# Editing a nanobody against RuvC

The target is the crossover junction endodeoxyribonuclease RuvC from unclassified Spirochaetota.

Target sequence: MASNQKILGIDPGYDIVGWSILNDNFKVENYGVIKTSPGEEFDERLLSIHRGLNNIIEEFKPNCAAVEKVFFQKNVKTAIPVAKAVGVILLTLKLKGIVYTEYSPTEIKHSVTGYGRATKDQIYFMMKKLLKLDSIEGPDDAADALAIAICHQISGKNLSLK

Starting nanobody, numbered sequentially rather than by an antibody scheme: QVQLVETGGGLVQAGGSLRLSCAASGSIFSTYLMGWFRQAPGKEREFVATISFTGINTYYADSVKGRFTISRDNGKNMVYLQMHSLKPEDTAIYYCAAGYGYNPRSESYYDYWGQGTQVTVSS

Modelled complex:
């Protein structure tokens, strides 16, 4: 009766949030996205993110999370909605008692491929090998969330690409 | 790409029962929210029911609550809609849908749609 770690990987966003559920030994349980509708008011879109994340947590019961750090940009029109969505995501994790770790894009790339400047194709190639999958279906945001969860599993096992 | 094929539609008397099936292609069927929508002649397509990834959560339109049951079998890539106590107003084309989003009542959260199956409930 060993407790298994189940990682919720999150690719933050406002229009689309990527999520993944990764079990020990790089075993993918599920992954997908939360989409918000451009026709809804800003606060209703944030509520959709909160509700979607709550439902994922309740269904899969992860015990930790890995979240990609959002890098602040000078373009406030694109940065501010994403920053507010990140706030909702982190609050939701806190309300559900899920401890999270944030990772930079460079950390994620390095963990998966050994290169901090890896291309998306290089990342996806290594992910398929690590996950033992022929393909990773779905939107890019869902695949990115898988990469984030992989990064956390590697970091939690003290694996190093040095 | 996901392909969805509905079966099980037909003509039924009011008060009767019918079970719709939706077969889905794809190795990642369990990664989708699955839903049923319907469109009556001259009306907009409306939400009927949805079921979450593992089936633990279900959602129903008020007009079908207590009469319809949605279920899924991820091992067979199947979604079902069991309909009881059918009424003439349930007459519609019924569509199976698959999506990634988590607003289960909105058709904009479903990316893949079947061609539909006709259900006709006679008086």
């Amino acid at each position: 009766m060993a407790s298994n770690q189940k990682i919720l990987g999150i690719d933050p966003g406002y229009d689309i949030v990527g999520w993944s559920i990764l079990n020990d030994n790089f075993k993918v349980e599920n992954y997908g996205v939360i989409k918000t509708s451009p026709g809804e008011e800003f606060d209703e879109r944030l509520l959709s993110i909160h509700r979607g994340l709550n439902n994922i947590i309740e269904e899969f019961k992860p015990n930790c999370a890995a979240v990609e750090k959002v890098f602040f940009q000078k373009n406030v029109k694109t940065a501010i909605p994403v920053a507010k969505a990140v706030g909702v995501i982190l609050l939701t994790l806190k309300l559900k008692g899920i401890v999270y770790t944030e990772y930079s894009p460079t950390e994620i790339k390095h963990s998966v491929t050994g290169y901090g400047r890896a291309t998306k194709d290089q990342i996806y190639f290594m992910m398929k090998k690590l996950l033992k999958l022929d393909s990773i279906e779905g939107p890019d945001d869902a695949a990115d969330a898988l990469a984030i969860a992989i990064c956390h599993q590697i970091s939690g096992k003290n694996l190093s690409l040095k | 790409q996901v392909q969805l094929v509905e079966t099980g539609g037909g003509l039924v008397q009011a008060g009767g029962s019918l079970r719709l099936s939706c077969a889905a292609s794809g190795s990642i069927f369990s990664t989708y929210l699955m839903g049923w929508f319907r469109q009556a002649p001259g009306k907009e397509r409306e939400f009927v029911a949805t079921i979450s990834f593992t089936g633990i959560n279900t959602y129903y339109a008020d007009s079908v609550k207590g009469r319809f049951t949605i279920s899924r079998d991820n091992g067979k890539n199947m979604v079902y809609l069991q309909m009881h106590s059918l009424k003439p107003e349930d007459t519609a084309i019924y569509y199976c849908a698959a999506g990634y989003g988590y607003n289960p009542r909105s058709e904009s959260y479903y990316d893949y749609w079947g061609q539909g199956t006709q259900v006709t409930v006679s008086s």

All structures and binding effects described here are computed by a structure prediction model, and none is measured at the bench.

## CDR3 and CDR2

What happens if we make Y102R and D111E together in CDR3? The binder's Y102 rests against target G52 and N55, and its D111 forms a salt bridge with target K35.

Prediction: The pair is deleterious, so the starting design remains the incumbent, our best so far. The variant cannot be placed reliably on the target. Since glutamate preserves the negative charge, losing the aromatic ring is the more obvious suspect, but this round cannot separate the edits.

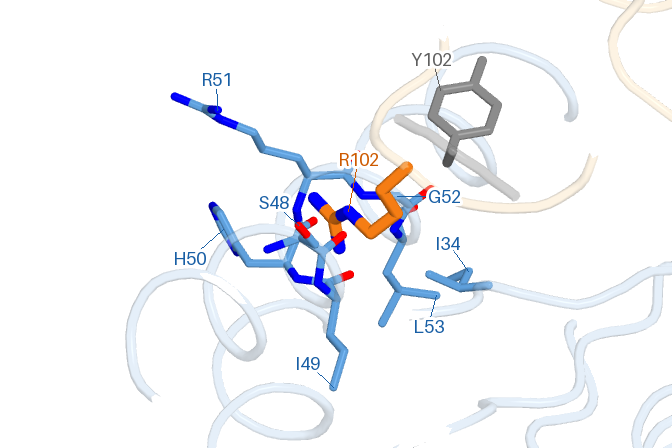
Y102R is overlaid on the earlier pose near target I34, S48 and G52, with the old side chain gray, the new one orange and target residues blue. Each close-up shows one of several predicted models, with close polar atoms joined by dashes; the text goes by what most predictions agree on, which may be fewer bonds.

What about tyrosines at two sites, F53Y and D111Y? In CDR2, F53 lies against target W19, E59 and F60, and its backbone hydrogen-bonds to E59. Binder D111 pairs with target K35.

Prediction: Computed affinity falls, and the incumbent stays. No trustworthy complex emerges. The added hydroxyl may be awkward beside the target's aromatic rings, the missing charge at 111 may matter, or both.

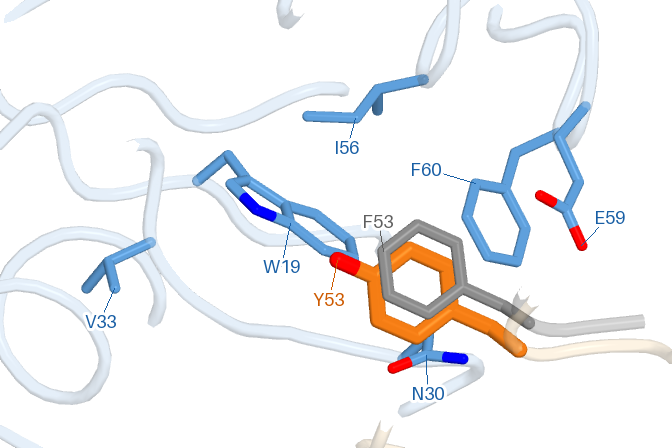
F53Y is shown with target W19, E59 and F60.

## Around target N30

Can removing a methyl group matter? The edit is T31S in CDR1, where threonine only grazes target N30 and Y31.

Prediction: The edit is beneficial and is carried forward. S31 hydrogen-bonds to target N30, perhaps because an unbranched side chain can orient its hydroxyl more freely.

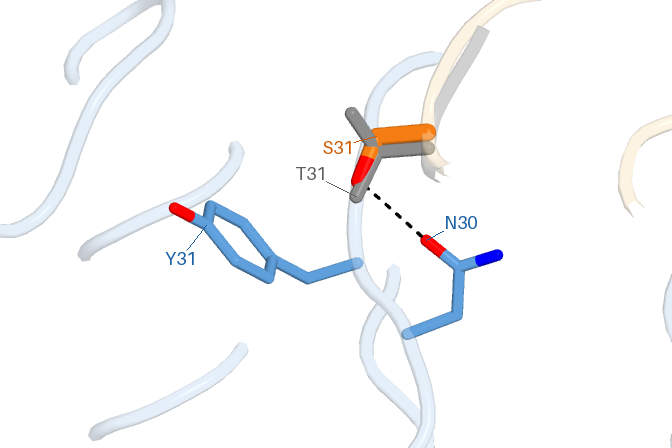
T31S appears beside target N30 and Y31.

How does the incumbent take F53N, which puts a small polar amide in place of the ring touching target W19, E59 and F60?

Prediction: Modelled affinity falls sharply, and F53 is retained. With no dependable structure to inspect, we can only infer that this incumbent relies on the ring to cover the hydrophobic patch at target W19 and F60.

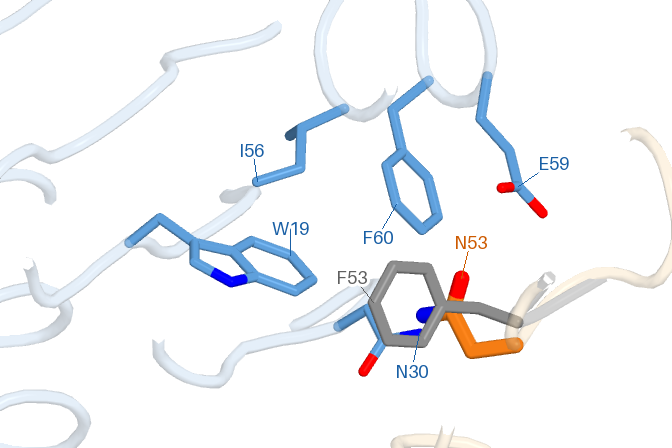
F53N is superimposed on the earlier pose, near target W19, N30 and F60.

Does the answer change when F53N comes with I56K? The binder's I56, also in CDR2, leans on target E59.

Prediction: This pair is also strongly deleterious and is discarded. Lysine could in principle attract E59, but no credible binding arrangement appears. Since F53N alone does great harm here, we learn little about the lysine except that it offers no rescue.

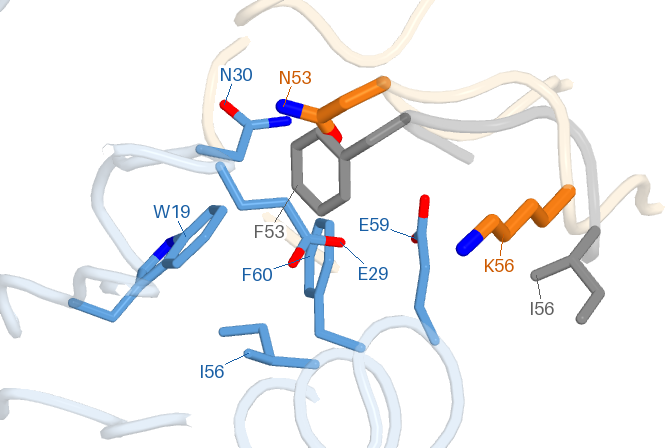
F53N and I56K are drawn with target W19, E59 and F60.

## CDR3 between strand and helix

What does Y102R do alone? In the incumbent, Y102 touches target I34 on a strand and G52 and N55 on a helix, and hydrogen-bonds to N55.

Prediction: Expected affinity falls steeply, so tyrosine stays. The variant's position on the target is unresolved. A flexible, charged arginine probably cannot replace the fit of tyrosine's ring and hydroxyl.

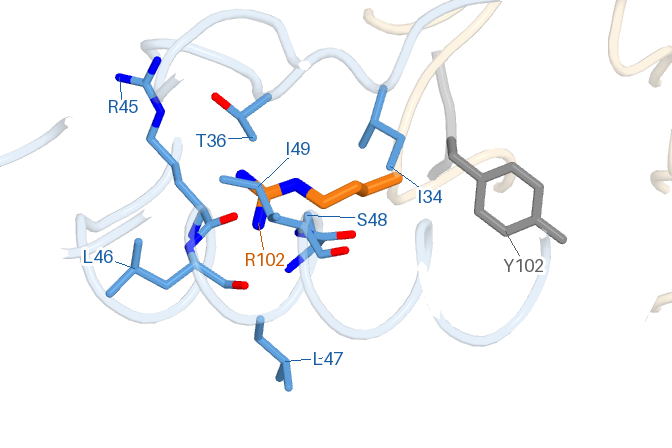
Y102R is laid onto the earlier pose, near target I34, T36 and S48.

Suppose CDR3 gains one side chain and loses another, through G101N and Y109G: what follows? G101 just brushes target K35. Y109 sits against target T36, S37 and E40, hydrogen-bonding to the S37 backbone and to E40.

Prediction: Computed affinity rises, giving a new incumbent. N101 contacts target V33 and K35 and hydrogen-bonds to the K35 backbone, while G109 makes no lasting contact. Binder Y100 and Y102 now form backbone-to-backbone hydrogen bonds with target V33, and the binder's Q1 backbone bonds to target E137. In exchange, S31 loses its bond to target N30, I28 leaves target E137, and Y100 gives up its packing against V33. The loop seems to gain by pairing along the target's strand, though neither edit can be credited alone.

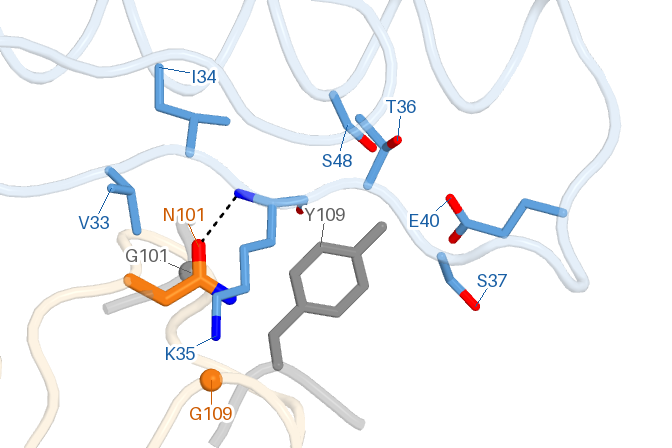
G101N and Y109G are shown with target V33, K35, T36, S37 and E40.

## The patch from target Y31 to F60

What do you expect from S31L with F53N? S31 now only skims target N30 and Y31. F53 contacts target W19, N30, E59 and F60, with a hydrogen bond from its backbone to E59.

Prediction: The combination is beneficial, and both edits join the incumbent. L31 settles against target N30 and Y31, while N53 hydrogen-bonds to N30 and touches N30 and F60. Binder Y102 gains contact with target I56 and E59, including a hydrogen bond to E59, and Q1 loses its bond to target E137.

So an edit that was predicted to be very harmful is accommodated in a new setting. Leucine may supply compensating packing, or the remodelled CDR3 may let Y102 take over part of the phenylalanine's role. The round does not distinguish these explanations.

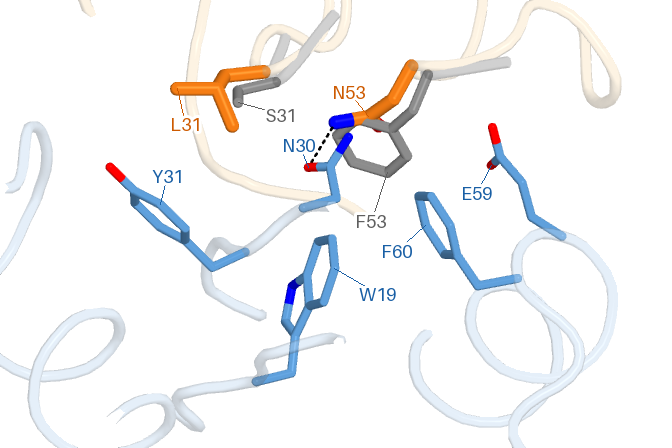
S31L and F53N appear with target W19, N30, Y31, E59 and F60.

## Around target K35 and E59

How does a larger side chain fare in N101Y? The asparagine lies against target K35 and hydrogen-bonds to its backbone.

Prediction: The edit is strongly deleterious, and N101 is kept. The model finds no reliable complex. Tyrosine is probably too long to reproduce the amide's bond, and its bulk may disturb the neighbouring backbone pairing.

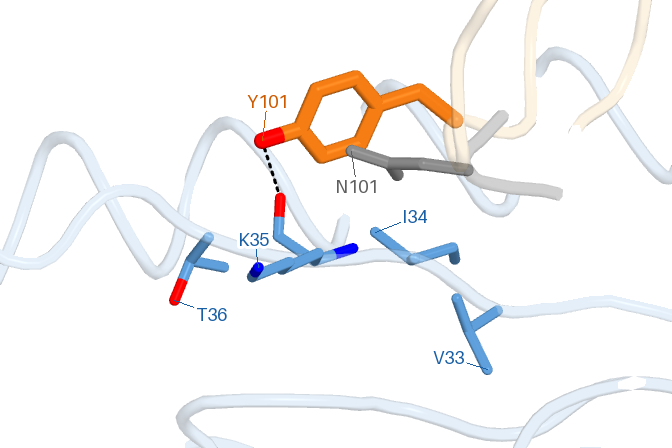
N101Y is drawn beside target V33, I34, K35 and T36.

What comes of S30R with Y102F? The S30 backbone hydrogen-bonds to target N30. Y102 now nestles against target W19, N55, I56 and E59, pairs with the V33 backbone and hydrogen-bonds to E59.

Prediction: Modelled affinity falls a long way, and neither edit is adopted. The placement is too uncertain to read contacts from. Arginine's bulk or charge could be responsible, as could the missing tyrosine hydroxyl.

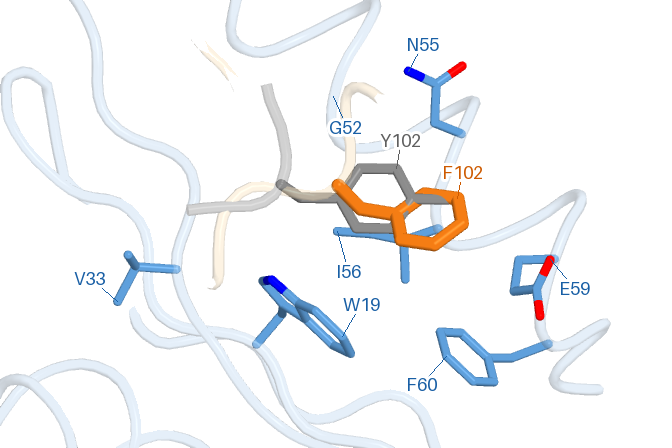
Y102F is shown among target W19, N55, I56 and E59.

And if CDR2 receives N53G and T54M? N53 hydrogen-bonds to target N30 and touches F60. T54 contacts target E59 and F60, bonding to E59 through both backbone and side chain.

Prediction: The pair is heavily deleterious, so the incumbent stands. The nanobody shifts on the target, and neither new residue holds a contact. Binder S30 also loses its bond to target N30, binder I56 its contact with target E59, and binder Y59 a bond to target N55. The original polar pair likely helps position the wider interface, though their separate shares are unknown.

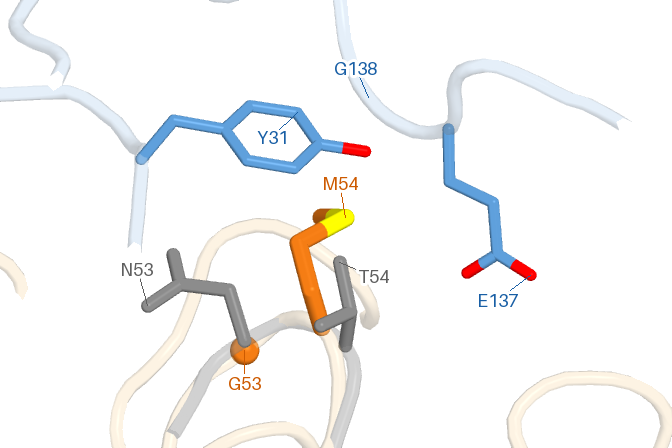
N53G and T54M are shown with the old binder overlaid on the new pose, alongside target Y31, E137 and G138.

What is the effect of N101I with Y102H? N101 bonds to the target's K35 backbone, while Y102 spans target V33, W19 and the helix bearing E59.

Prediction: There is a large fall in expected affinity, and both edits are dropped. No convincing bound structure is found. Isoleucine has no side-chain hydrogen-bonding group and histidine has less reach than tyrosine, so either could be the cause.

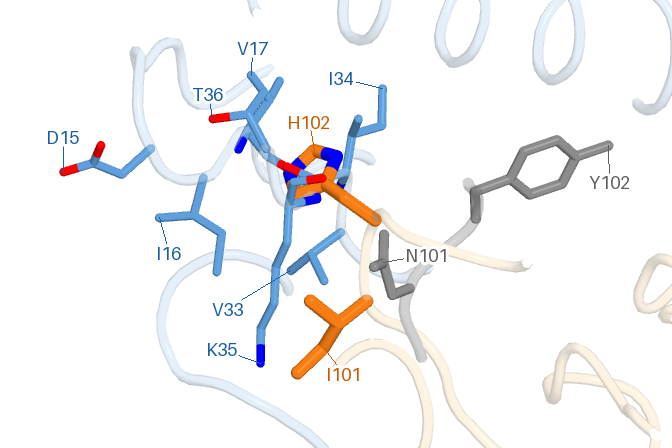
N101I and Y102H are superimposed on the earlier pose, near target V33, I34 and K35.

What does Y102F do by itself? It keeps the ring that meets target W19, N55, I56 and E59, and removes the hydroxyl that bonds to E59.

Prediction: Computed affinity falls sharply, leaving the incumbent in place. The complex is again poorly defined, but the difference is now isolated to the hydroxyl, suggesting that its bond to E59 anchors the loop. This edit could also account for the earlier result with S30R.

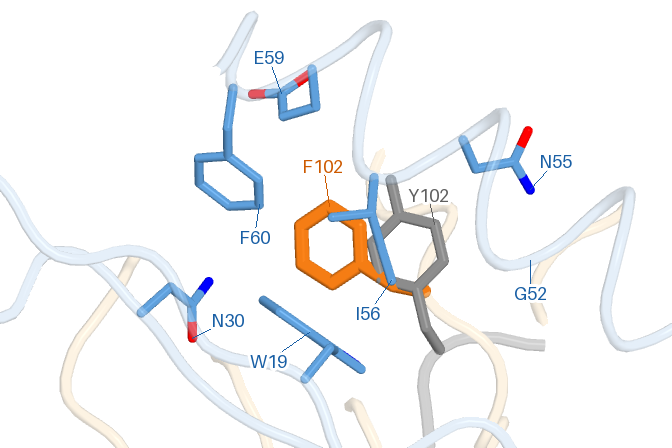
Y102F appears with target W19, N55, I56, E59 and F60.

## CDR3 and CDR1 flanks

What about P104A, at a CDR3 proline that has no persistent contact with the target?

Prediction: The edit is beneficial and enters the incumbent. Alanine makes no stable contact either, and binder Y59 loses its hydrogen bond to target N55, so the contacts do not explain the gain. Releasing proline's backbone constraint may help the loop settle.

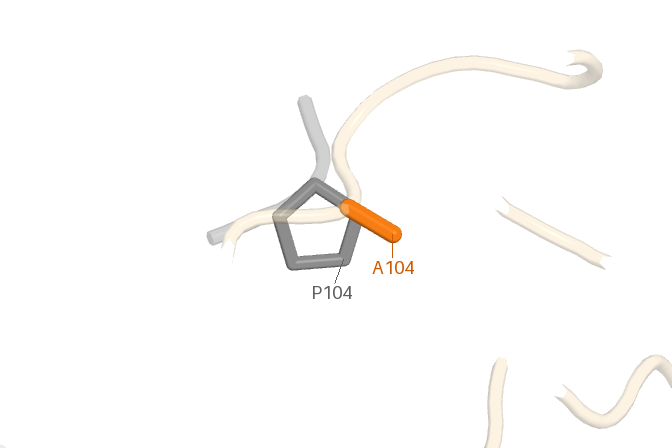
P104A is shown with no target residue near enough to draw.

How does L31T fare, restoring the starting residue where leucine now lies against target N30 and Y31?

Prediction: The reversion is strongly deleterious, and leucine remains. Threonine makes only glancing contact with those residues. This single edit suggests that leucine's longer nonpolar side chain supplies packing on which the incumbent depends.

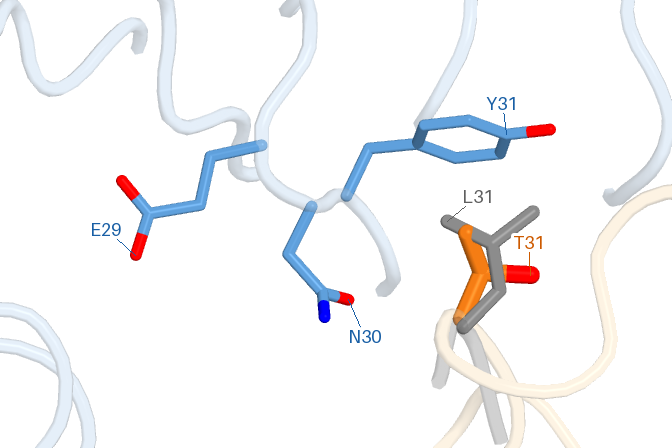
L31T is drawn beside target E29, N30 and Y31.

Does I28H make a difference? This CDR1 isoleucine once touched target E137 but now has no consistent partner.

Prediction: The edit is roughly neutral, and the incumbent is unchanged. Histidine only brushes target E137, probably too lightly to matter.

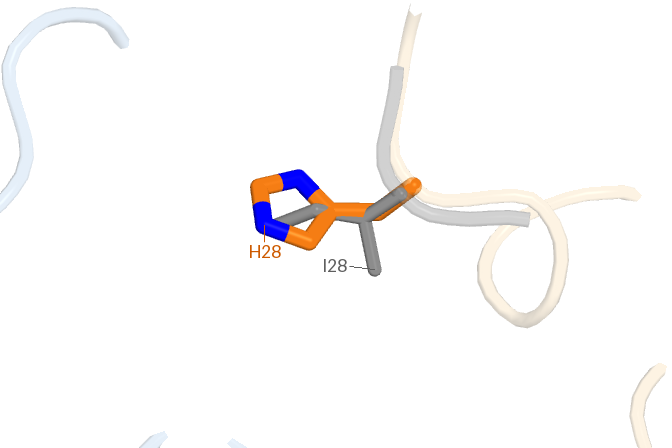
I28H is shown without target residues, as none is close enough to draw.

## What this RuvC surface asks of a binder

The best design carries T31L, F53N, G101N, P104A and Y109G. Its predicted binding is far better than the starting design's, and its interface is modelled with confidence.

Final sequence: QVQLVETGGGLVQAGGSLRLSCAASGSIFSLYLMGWFRQAPGKEREFVATISNTGINTYYADSVKGRFTISRDNGKNMVYLQMHSLKPEDTAIYYCAAGYNYNARSESGYDYWGQGTQVTVSS

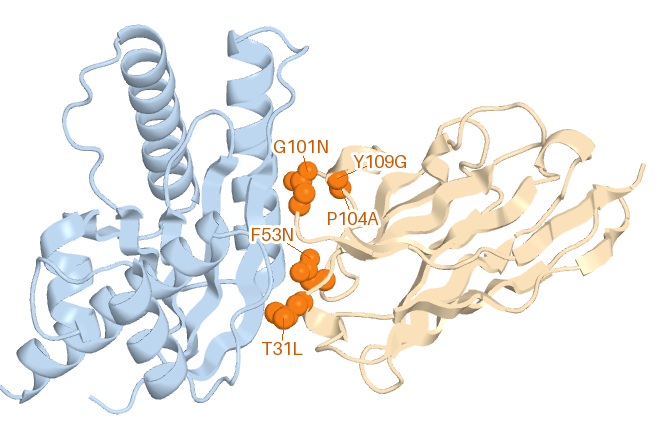
The whole final complex shows the target in pale blue, the binder in pale orange and side chains that differ from the start as orange spheres.

The predictions favor a CDR3 that pairs with the target's strand. Binder Y100 and Y102 bond backbone to backbone with target V33, and the short amide of N101 reaches the K35 backbone. Position 102 calls for tyrosine, with its ring against target W19, N55 and I56 and its hydroxyl available to E59. Alanine is preferred to proline at 104, and glycine serves at 109 alongside N101. The final model also places binder N103 at target I34 and S48, and binder S27, Y32 and Y100 at target E137, though no round tests these positions.

In CDR1, the predictions favor a nonpolar leucine at 31 against target N30 and Y31. In CDR2 they favor small polar side chains, with N53 bonding to target N30, and T54 and the untested S52 bonding to target E59. Asparagine at 53 is favored only in designs that also have L31 and the edited CDR3; earlier designs prefer phenylalanine.

The changes to avoid, by these predictions, are replacing Y102, putting a bulky ring at 101, shortening L31 to threonine, and removing the polar side chains at 53 and 54 together.